Picture an arginine in a loop, held out beside a groove lined with greasy side chains. That was the most distinctive feature of this site, on the UPF0758 protein NE1464 from Nitrosomonas europaea. The binder was a small helical protein of 90 residues. Every structure and binding effect described here was computed, and only experiments could confirm them.

The target, as modelled: MAISDWPEAERPREKLIEKGAAALSDAELLAIFLRTGITGVSAVELARKLLTHFGSLTKLCAASLHEFSELPGMGPAKFAQLQAVMEMAKRALAEELKNGDIMDSPQSVRNYLCLSLKGKPYEVFVGIFLDARHRTIVTEELFNGTLTQASVYPREVVKRALYHNAAAMIFAHNHPSGIAEPSTADEILTQSLKQALALVDVKVLDHFVIGSSEVVSFAERGLI

The binder at the outset, our first working design: SSIKKLISKFGKLYPLMKRNLDLIFIFMAIFFEVVDDTESDDEEKIYEKLLEEFKKLAKKYPEKGIILIDVAEKNKELVKKIIREYLKLR

In silico complex, binder last:
Amino acid sequence: MAISDWPEAERPREKLIEKGAAALSDAELLAIFLRTGITGVSAVELARKLLTHFGSLTKLCAASLHEFSELPGMGPAKFAQLQAVMEMAKRALAEELKNGDIMDSPQSVRNYLCLSLKGKPYEVFVGIFLDARHRTIVTEELFNGTLTQASVYPREVVKRALYHNAAAMIFAHNHPSGIAEPSTADEILTQSLKQALALVDVKVLDHFVIGSSEVVSFAERGLI
Amino acid sequence: SSIKKLISKFGKLYPLMKRNLDLIFIFMAIFFEVVDDTESDDEEKIYEKLLEEFKKLAKKYPEKGIILIDVAEKNKELVKKIIREYLKLR
């Protein structure tokens, strides 16, 4: 059944225009930018197949062109469309973070961190530096490492916080395994950073662990 | 690469749309439809068809359509560069 046979308000493009992107399912959003299906498969059906094949929208967007093109009807043009769309989404969320809306919109922080960190094959440790009103000053990758090693030195983090005149910080990192459960090492590191930053009057507000299917907050777990 | 150049150029349009994510998504959706549906590789012809689609949009959704028309007219050379980069990918 072609999308043109759908009620107008249910068509993905019309829904985007009338209600905004937040009203669309992942498959509907993809279908807009896939635009056309293939023989016997509508664009929405093709989008569902893509999401099922890769497991999530985030994993789909992290795929290489080669991996993407293994599926029928997928090629460089559709890949470029999806990559451009994801970049625009990433920039919008980064601007919300930069403009200091973090404390007023915890979901925006989680969404940004998911877009930036999910699916990476190595550990990346990120610091979000906040002013006295908890507005984002800057976000930095503090460290990255091999799959078996990561190194976060409290002295270096303190230096960055002082450089930025931060009053508070939020930390985030991914687990390459995809499991968002904080490790004992994560807890020890977070406590060490909290203690070091407290000596220079910088509060650690939270630490997010980014997995493949979820995000875990230290604050929500009572770990901070 | 041509994908990175395309992304960079769309990134220049985003601030021009008041950093409204829905507007850039609407622009991109219509843009890709027009370029994919136009058999010619004539950048000027494709640009004119893009404007026609934004004018159709403005009849039904004036506020959104007027913004897209204004951005496209004031930034014609950037839009034509985006068309050129996308045509390389087909």

The arginine is the target's Arg35. In the starting model, three acidic binder residues on helix 2 gathered near it: Asp36 and Asp37 in salt bridges, and Glu33 packed against it while pairing with the target's Arg13. Further along helix 2, Phe25, Ile26, Ala29 and Phe32 faced an apolar stretch that included the target's Leu16, Ile17 and Phe33. Helix 1 lay along a target helix running from Phe79 towards Ala92. Each variant below carried one replacement and was compared with the working design of that moment.

## Isoleucine 3 to valine

The predicted grip of the isoleucine 3 to valine variant on the target neither tightened nor loosened, so the working design stayed as it was. Residue 3 sits near the start of helix 1. Isoleucine had packed against the target's Phe79 and Ala80; valine kept only Ala80. Both side chains are apolar and differ little in size, which may be why the lost contact cost nothing noticeable.

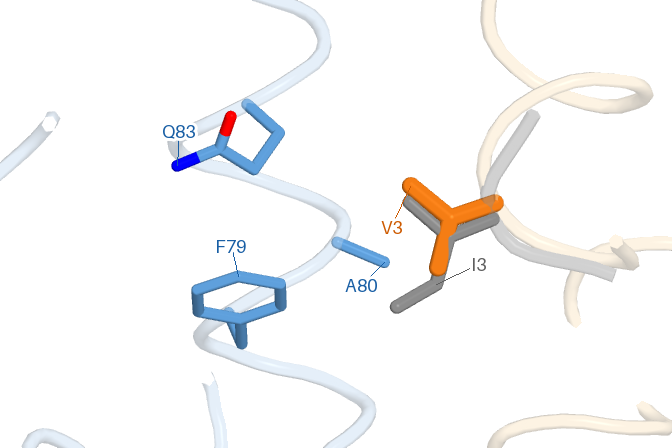
Isoleucine 3 to valine, with the old side chain in gray, the new one in orange and the target's Phe79, Ala80 and Gln83 in blue. In every panel, a dashed line is a polar contact in that particular model; only those that persist from model to model count as bonds in the text.

## Alanine 29 to methionine

Upon replacing alanine 29 with methionine, the complex with the target was predicted to form more readily, and the replacement was carried forward. Position 29 lies mid-interface on helix 2. Alanine had reached only the target's Phe33. Methionine kept that contact and added Arg13, Leu16, Ile17 and Ile32, while the binder's Glu33 now also packed against Arg13. The likely reason is size: a long apolar side chain could cover a greasy surface that alanine was too short to reach.

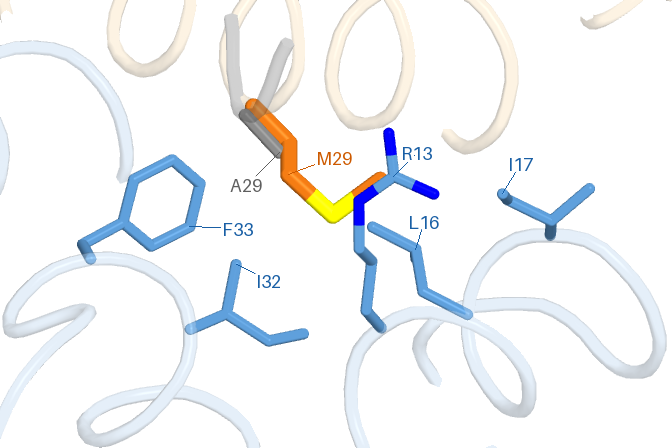
Alanine 29 to methionine, beside the target's Arg13, Leu16, Ile17, Ile32 and Phe33.

## Phenylalanine 25 to leucine

Against the working design, phenylalanine 25 to leucine likely won on binding, and leucine was kept. This helix 2 residue had packed on the target's Leu16, Ala21 and Val85; leucine held Leu16 and Val85 but let go of Ala21. Nearby, the binder's Leu21 gained Ala89, while Phe10 lost Met88 and Asp36 lost a hydrogen bond to Gln81. That tally does not explain a gain. Perhaps the smaller apolar side chain simply suited the space better.

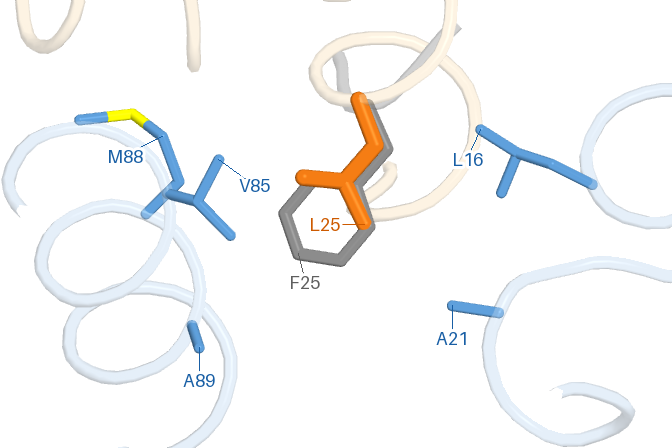
Phenylalanine 25 to leucine, with the target's Leu16, Ala21, Val85, Met88 and Ala89.

## Phenylalanine 10 to methionine

Set beside the working design, the phenylalanine 10 to methionine variant was predicted to be the better binder, and it became the new reference. Position 10, on helix 1, was at the margin of the interface. Phenylalanine had made only slight contact with the target's Ala84 and Met88, and methionine only grazed Met88. The binder's Met28 did pick up packing on Met88. Methionine is apolar but not aromatic, and that may have eased the fit here, though the contacts give thin support.

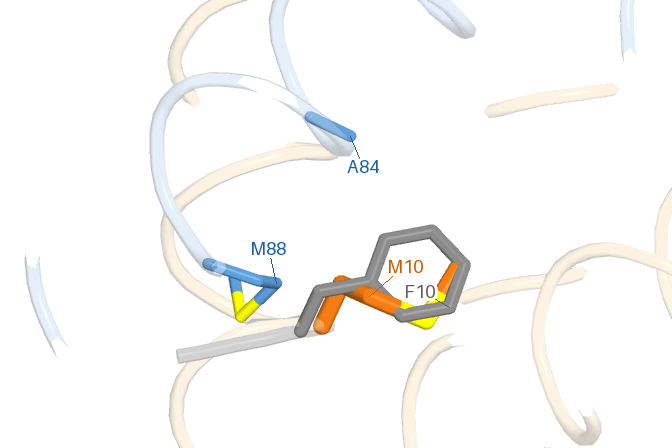
Phenylalanine 10 to methionine, near the target's Ala84 and Met88.

## Aspartate 22 to valine

Per the model, aspartate 22 to valine probably impaired recognition of the target, and aspartate was retained. At this spot on helix 2, aspartate had packed against the target's Gly20 and made a hydrogen bond to the backbone of Ala21. Valine still touched Gly20, but its apolar side chain could not make that bond, which probably accounts for some of the loss. Two contacts elsewhere also went: the binder's Met29 with Leu16, and Leu57 with Ile17.

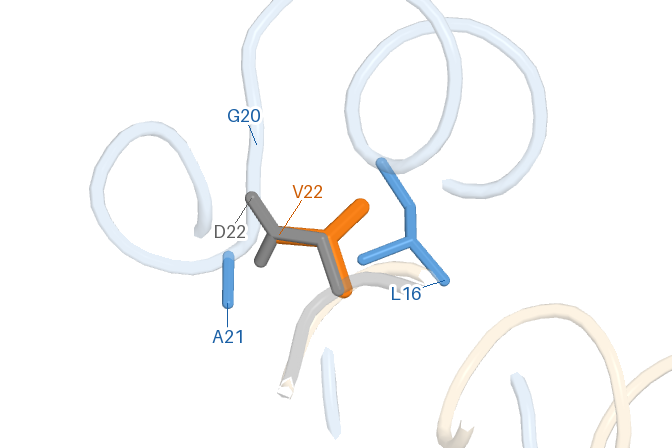
Aspartate 22 to valine, with the target's Leu16, Gly20 and Ala21.

## Lysine 4 to proline

The grip of the lysine 4 to proline variant was predicted to be neither tighter nor looser, and lysine stayed in the working design. Residue 4, early in helix 1, had no steady contact with the target before or after. Small gains appeared far away, with the binder's Asp36 packing on Arg35 and Leu89 on Ala77, but they brought no predicted benefit. With no direct contact at stake, a neutral result seems reasonable.

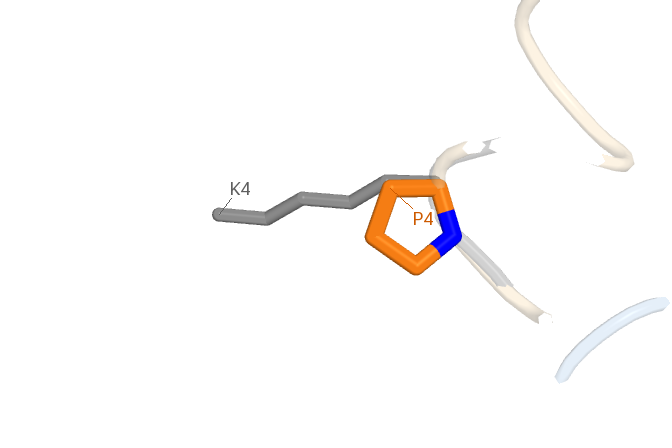
Lysine 4 to proline, a position with no target residue close enough to be drawn.

## Leucine 89 to arginine

Upon replacing leucine 89 with arginine, the complex was predicted to form far less readily, and leucine was kept. This residue is near the binder's C-terminal end, on helix 5. Both side chains only brushed the target's Pro76, Ala77 and Ala80, so the contact list does not account for so large a drop. One plausible inference is that a positive charge was poorly suited to these apolar neighbors.

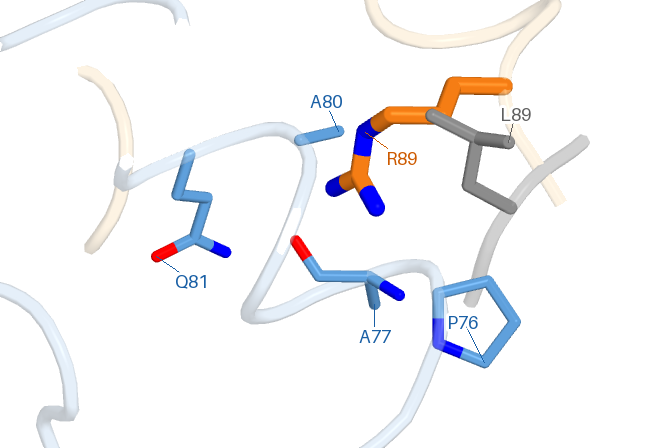
Leucine 89 to arginine, by the target's Pro76, Ala77, Ala80 and Gln81.

## Aspartate 37 to asparagine

Against the working design, aspartate 37 to asparagine likely tied on binding, and aspartate remained. At the far end of helix 2, aspartate had formed a salt bridge with the target's Arg35. Asparagine, similar in size but uncharged, made no steady contact at all. Losing an ion pair without a predicted penalty suggests that this charge was dispensable, perhaps because the binder's Asp36 and Glu33 were still close to the same arginine.

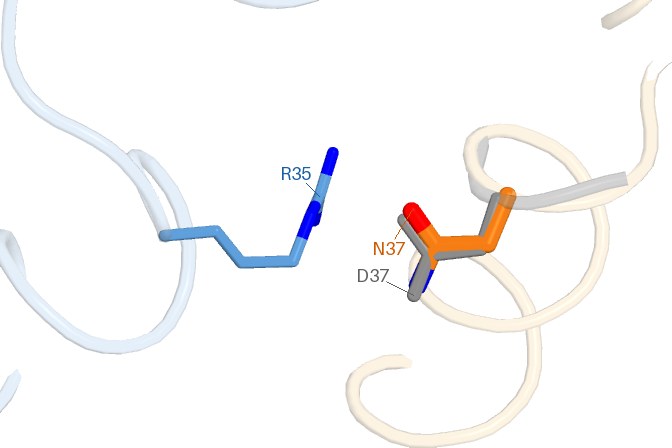
Aspartate 37 to asparagine, facing the target's Arg35.

## Isoleucine 7 to valine

Measured against the working design, the isoleucine 7 to valine variant was predicted to be equivalent, so isoleucine held its place. On helix 1, isoleucine had packed against the target's Gln83, Ala84 and Glu87, and valine packed against the same three. The binder's Leu89 also gained a contact with Ala77. The two side chains are both apolar and close in size, so the tie is unsurprising.

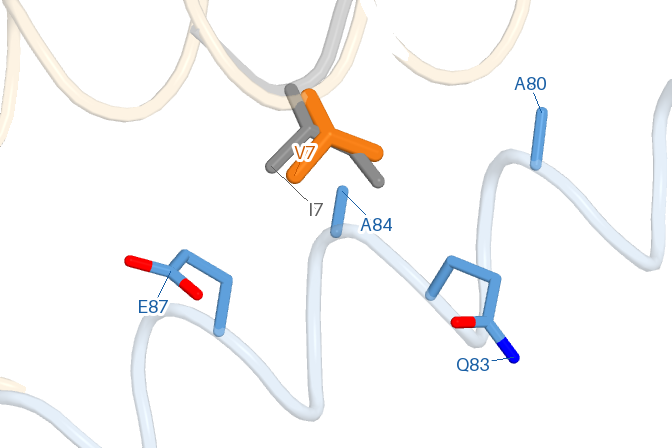
Isoleucine 7 to valine, with the target's Ala80, Gln83, Ala84 and Glu87.

## Glutamate 33 to leucine

Per the model, glutamate 33 to leucine probably impaired recognition of the target, and glutamate was retained. From helix 2, glutamate had packed on the target's Arg13 and Arg35 and formed a salt bridge with Arg13. Leucine still packed on both arginines but had no charge to offer them, and that is the likeliest reason for the loss. The binder's Lys60 also lost its salt bridge with Glu8, while Asp36 gained packing on Arg35.

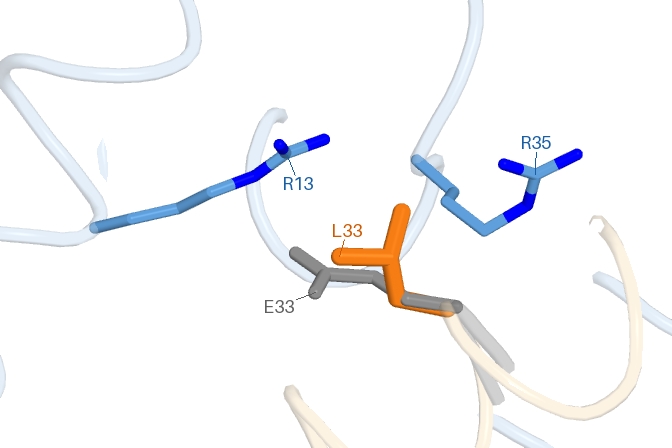
Glutamate 33 to leucine, between the target's Arg13 and Arg35.

## Leucine 57 to phenylalanine

The grip of the leucine 57 to phenylalanine variant on the target was predicted to tighten, and phenylalanine entered the working design. Position 57 is on helix 3, where both side chains packed against the target's Ile17. Two contacts elsewhere disappeared: the binder's Met28 with Met88, and Met29 with Leu16. The contact list therefore shows no clear source for the gain; a larger apolar surface against Ile17 is a reasonable guess.

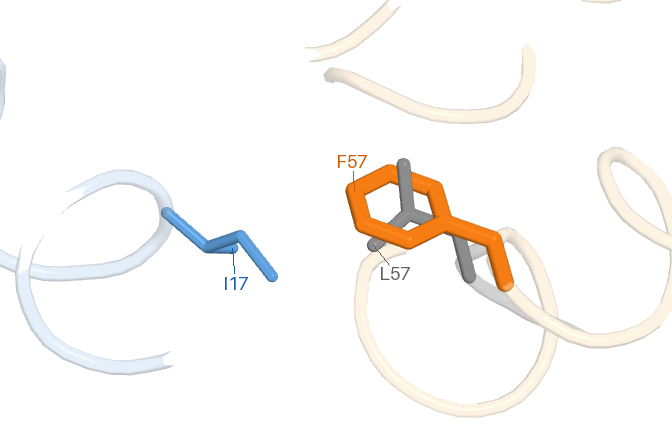
Leucine 57 to phenylalanine, against the target's Ile17.

## Aspartate 36 to tryptophan

Upon replacing aspartate 36 with tryptophan, the complex was predicted to form less readily, and aspartate stayed. Aspartate had formed a salt bridge with the target's Arg35. The bulky aromatic packed on Arg35 and Ala77 instead, and the binder's Tyr86 gained packing on Gln81. Even so, the ion pair was gone, as was the one between the binder's Lys60 and Glu8. Added surface apparently did not make up for the missing negative charge.

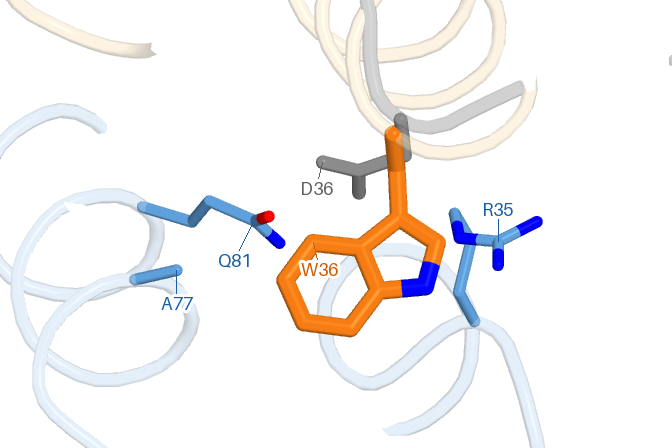
Aspartate 36 to tryptophan, with the target's Arg35, Ala77 and Gln81.

## Phenylalanine 32 to asparagine

Against the working design, phenylalanine 32 to asparagine likely lost on binding, and by a wide margin; phenylalanine was kept. On helix 2, it had packed on the target's Phe33 and Gln81. Asparagine made a hydrogen bond to Gln81 but gave up Phe33. Contacts along helix 1 also shifted: the binder's Ile3, Leu6 and Ile7 gained apolar neighbors, while Ile7 lost Glu87, Arg19 lost its packing on Glu95 and Leu21 lost Ala92. A small polar side chain was probably a poor substitute for an aromatic one beside Phe33.

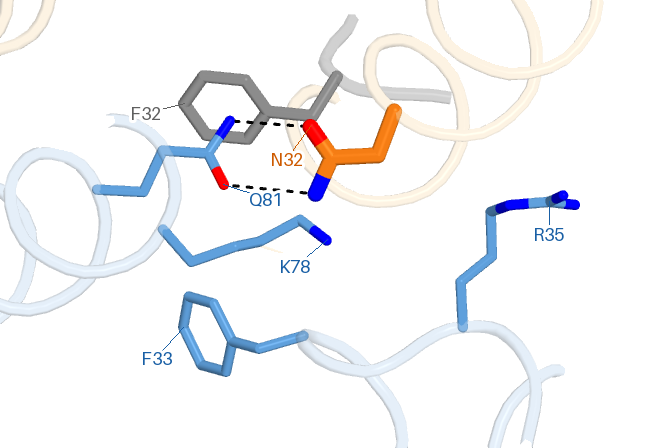
Phenylalanine 32 to asparagine, near the target's Phe33, Arg35, Lys78 and Gln81.

## Leucine 6 to aspartate

Compared with the working design, the leucine 6 to aspartate variant was predicted to be much worse, and leucine remained. On helix 1, leucine had just grazed the target's Ala80; aspartate made no steady contact. Further off, the binder lost the hydrogen bond from Gly11's backbone to Arg91, Met28's packing on Phe33 and Lys64's hydrogen bond to the backbone of Ile17. Placing a charge where an apolar side chain had been may have been the problem, but the slight direct contact does not explain the scale of the drop.

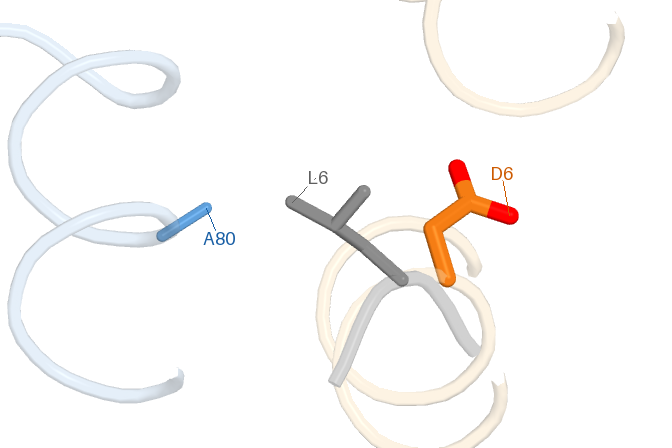
Leucine 6 to aspartate, beside the target's Ala80.

## Aspartate 22 to glutamate

Per the model, aspartate 22 to glutamate probably impaired recognition of the target, and aspartate was again retained. Glutamate kept the negative charge and the packing on the target's Gly20, but not the hydrogen bond to the backbone of Ala21. Like valine before it, it lost that bond, so charge alone was evidently not enough; the extra length may have been at fault. The binder's Lys60 also lost its salt bridge with Glu8, which blurs the picture.

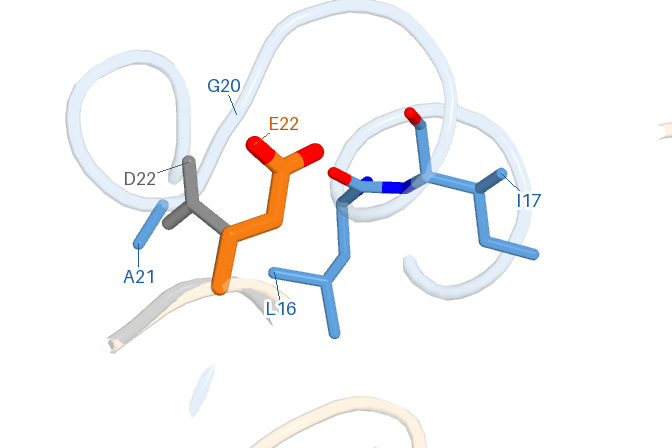
Aspartate 22 to glutamate, with the target's Leu16, Ile17, Gly20 and Ala21.

## Leucine 25 to aspartate

The grip of the leucine 25 to aspartate variant on the target was predicted to loosen, so the working design kept leucine. Leucine had packed against the target's Leu16, Phe33 and Val85; aspartate kept only Leu16. The binder's Asp22 lost both its contacts, with Gly20 and the Ala21 backbone, and Ile26 lost Leu16. A few gains elsewhere did not compensate. A charged side chain was likely ill suited to such apolar surroundings.

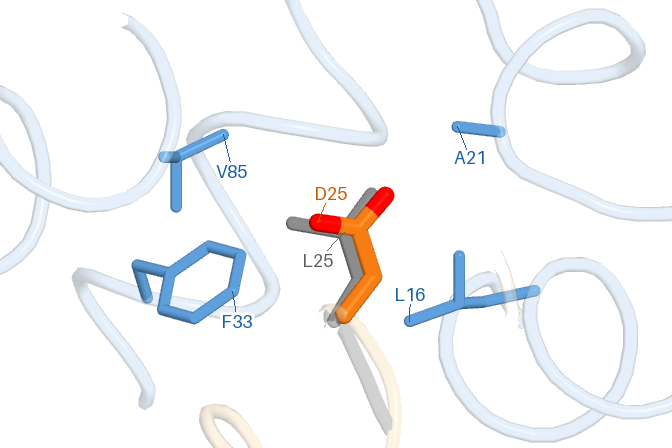
Leucine 25 to aspartate, among the target's Leu16, Ala21, Phe33 and Val85.

## Leucine 89 to valine

Upon replacing leucine 89 with valine, the complex was predicted to form as readily as before, and leucine stayed. Leucine had packed on the target's Ala77, whereas valine only skimmed Pro76, Ala77 and Ala80. The binder's Asp36 gained a hydrogen bond to Gln81. Unlike arginine at this position, valine is apolar, which fits the idea that character mattered here more than exact size.

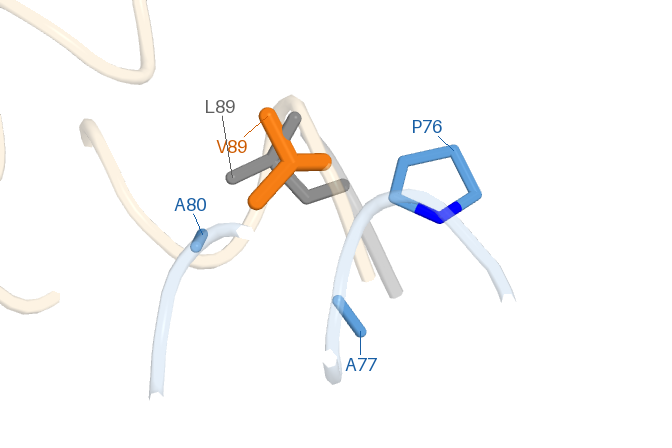
Leucine 89 to valine, near the target's Pro76, Ala77 and Ala80.

## The design that remained

The best design overall was the last working design, carrying methionine 29, leucine 25, methionine 10 and phenylalanine 57. It was predicted to bind far better than the starting design, with a confidently modelled interface.

The final binder: SSIKKLISKMGKLYPLMKRNLDLILIFMMIFFEVVDDTESDDEEKIYEKLLEEFKKFAKKYPEKGIILIDVAEKNKELVKKIIREYLKLR

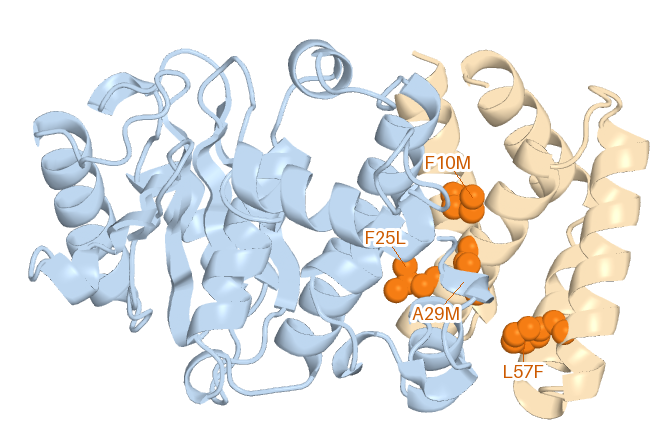
The whole final complex, with the target in pale blue, the binder in pale orange and the side chains that differ from the start as orange spheres.

## What this target wanted from a binder

The predictions favored an apolar core on helix 2. Position 29 called for a long apolar side chain, to spread over Leu16, Ile17, Ile32 and Phe33 of the target. Position 25 did best with leucine, ahead of phenylalanine and aspartate. Position 32 needed its aromatic ring far more than a polar group. On helix 3, phenylalanine 57 was favored over leucine against Ile17, though the contacts did not show why.

Around that core, the predictions favored specific polar partners. Glutamate 33 answered the target's Arg13, and aspartate 36 answered Arg35; apolar replacements at either position cost predicted binding. Aspartate 37 was more forgiving, since asparagine did as well. Aspartate 22 appeared particular about both chemistry and length, as valine and glutamate each lost the bond to Ala21's backbone.

At the edges, isoleucine or valine served equally at positions 3 and 7, as did leucine or valine at 89, while methionine was preferred to phenylalanine at 10. What the predictions warned against most strongly was polarity in apolar places: asparagine at 32, aspartate at 6 and arginine at 89. The last two made little direct contact, so the reasons for their large losses remain uncertain.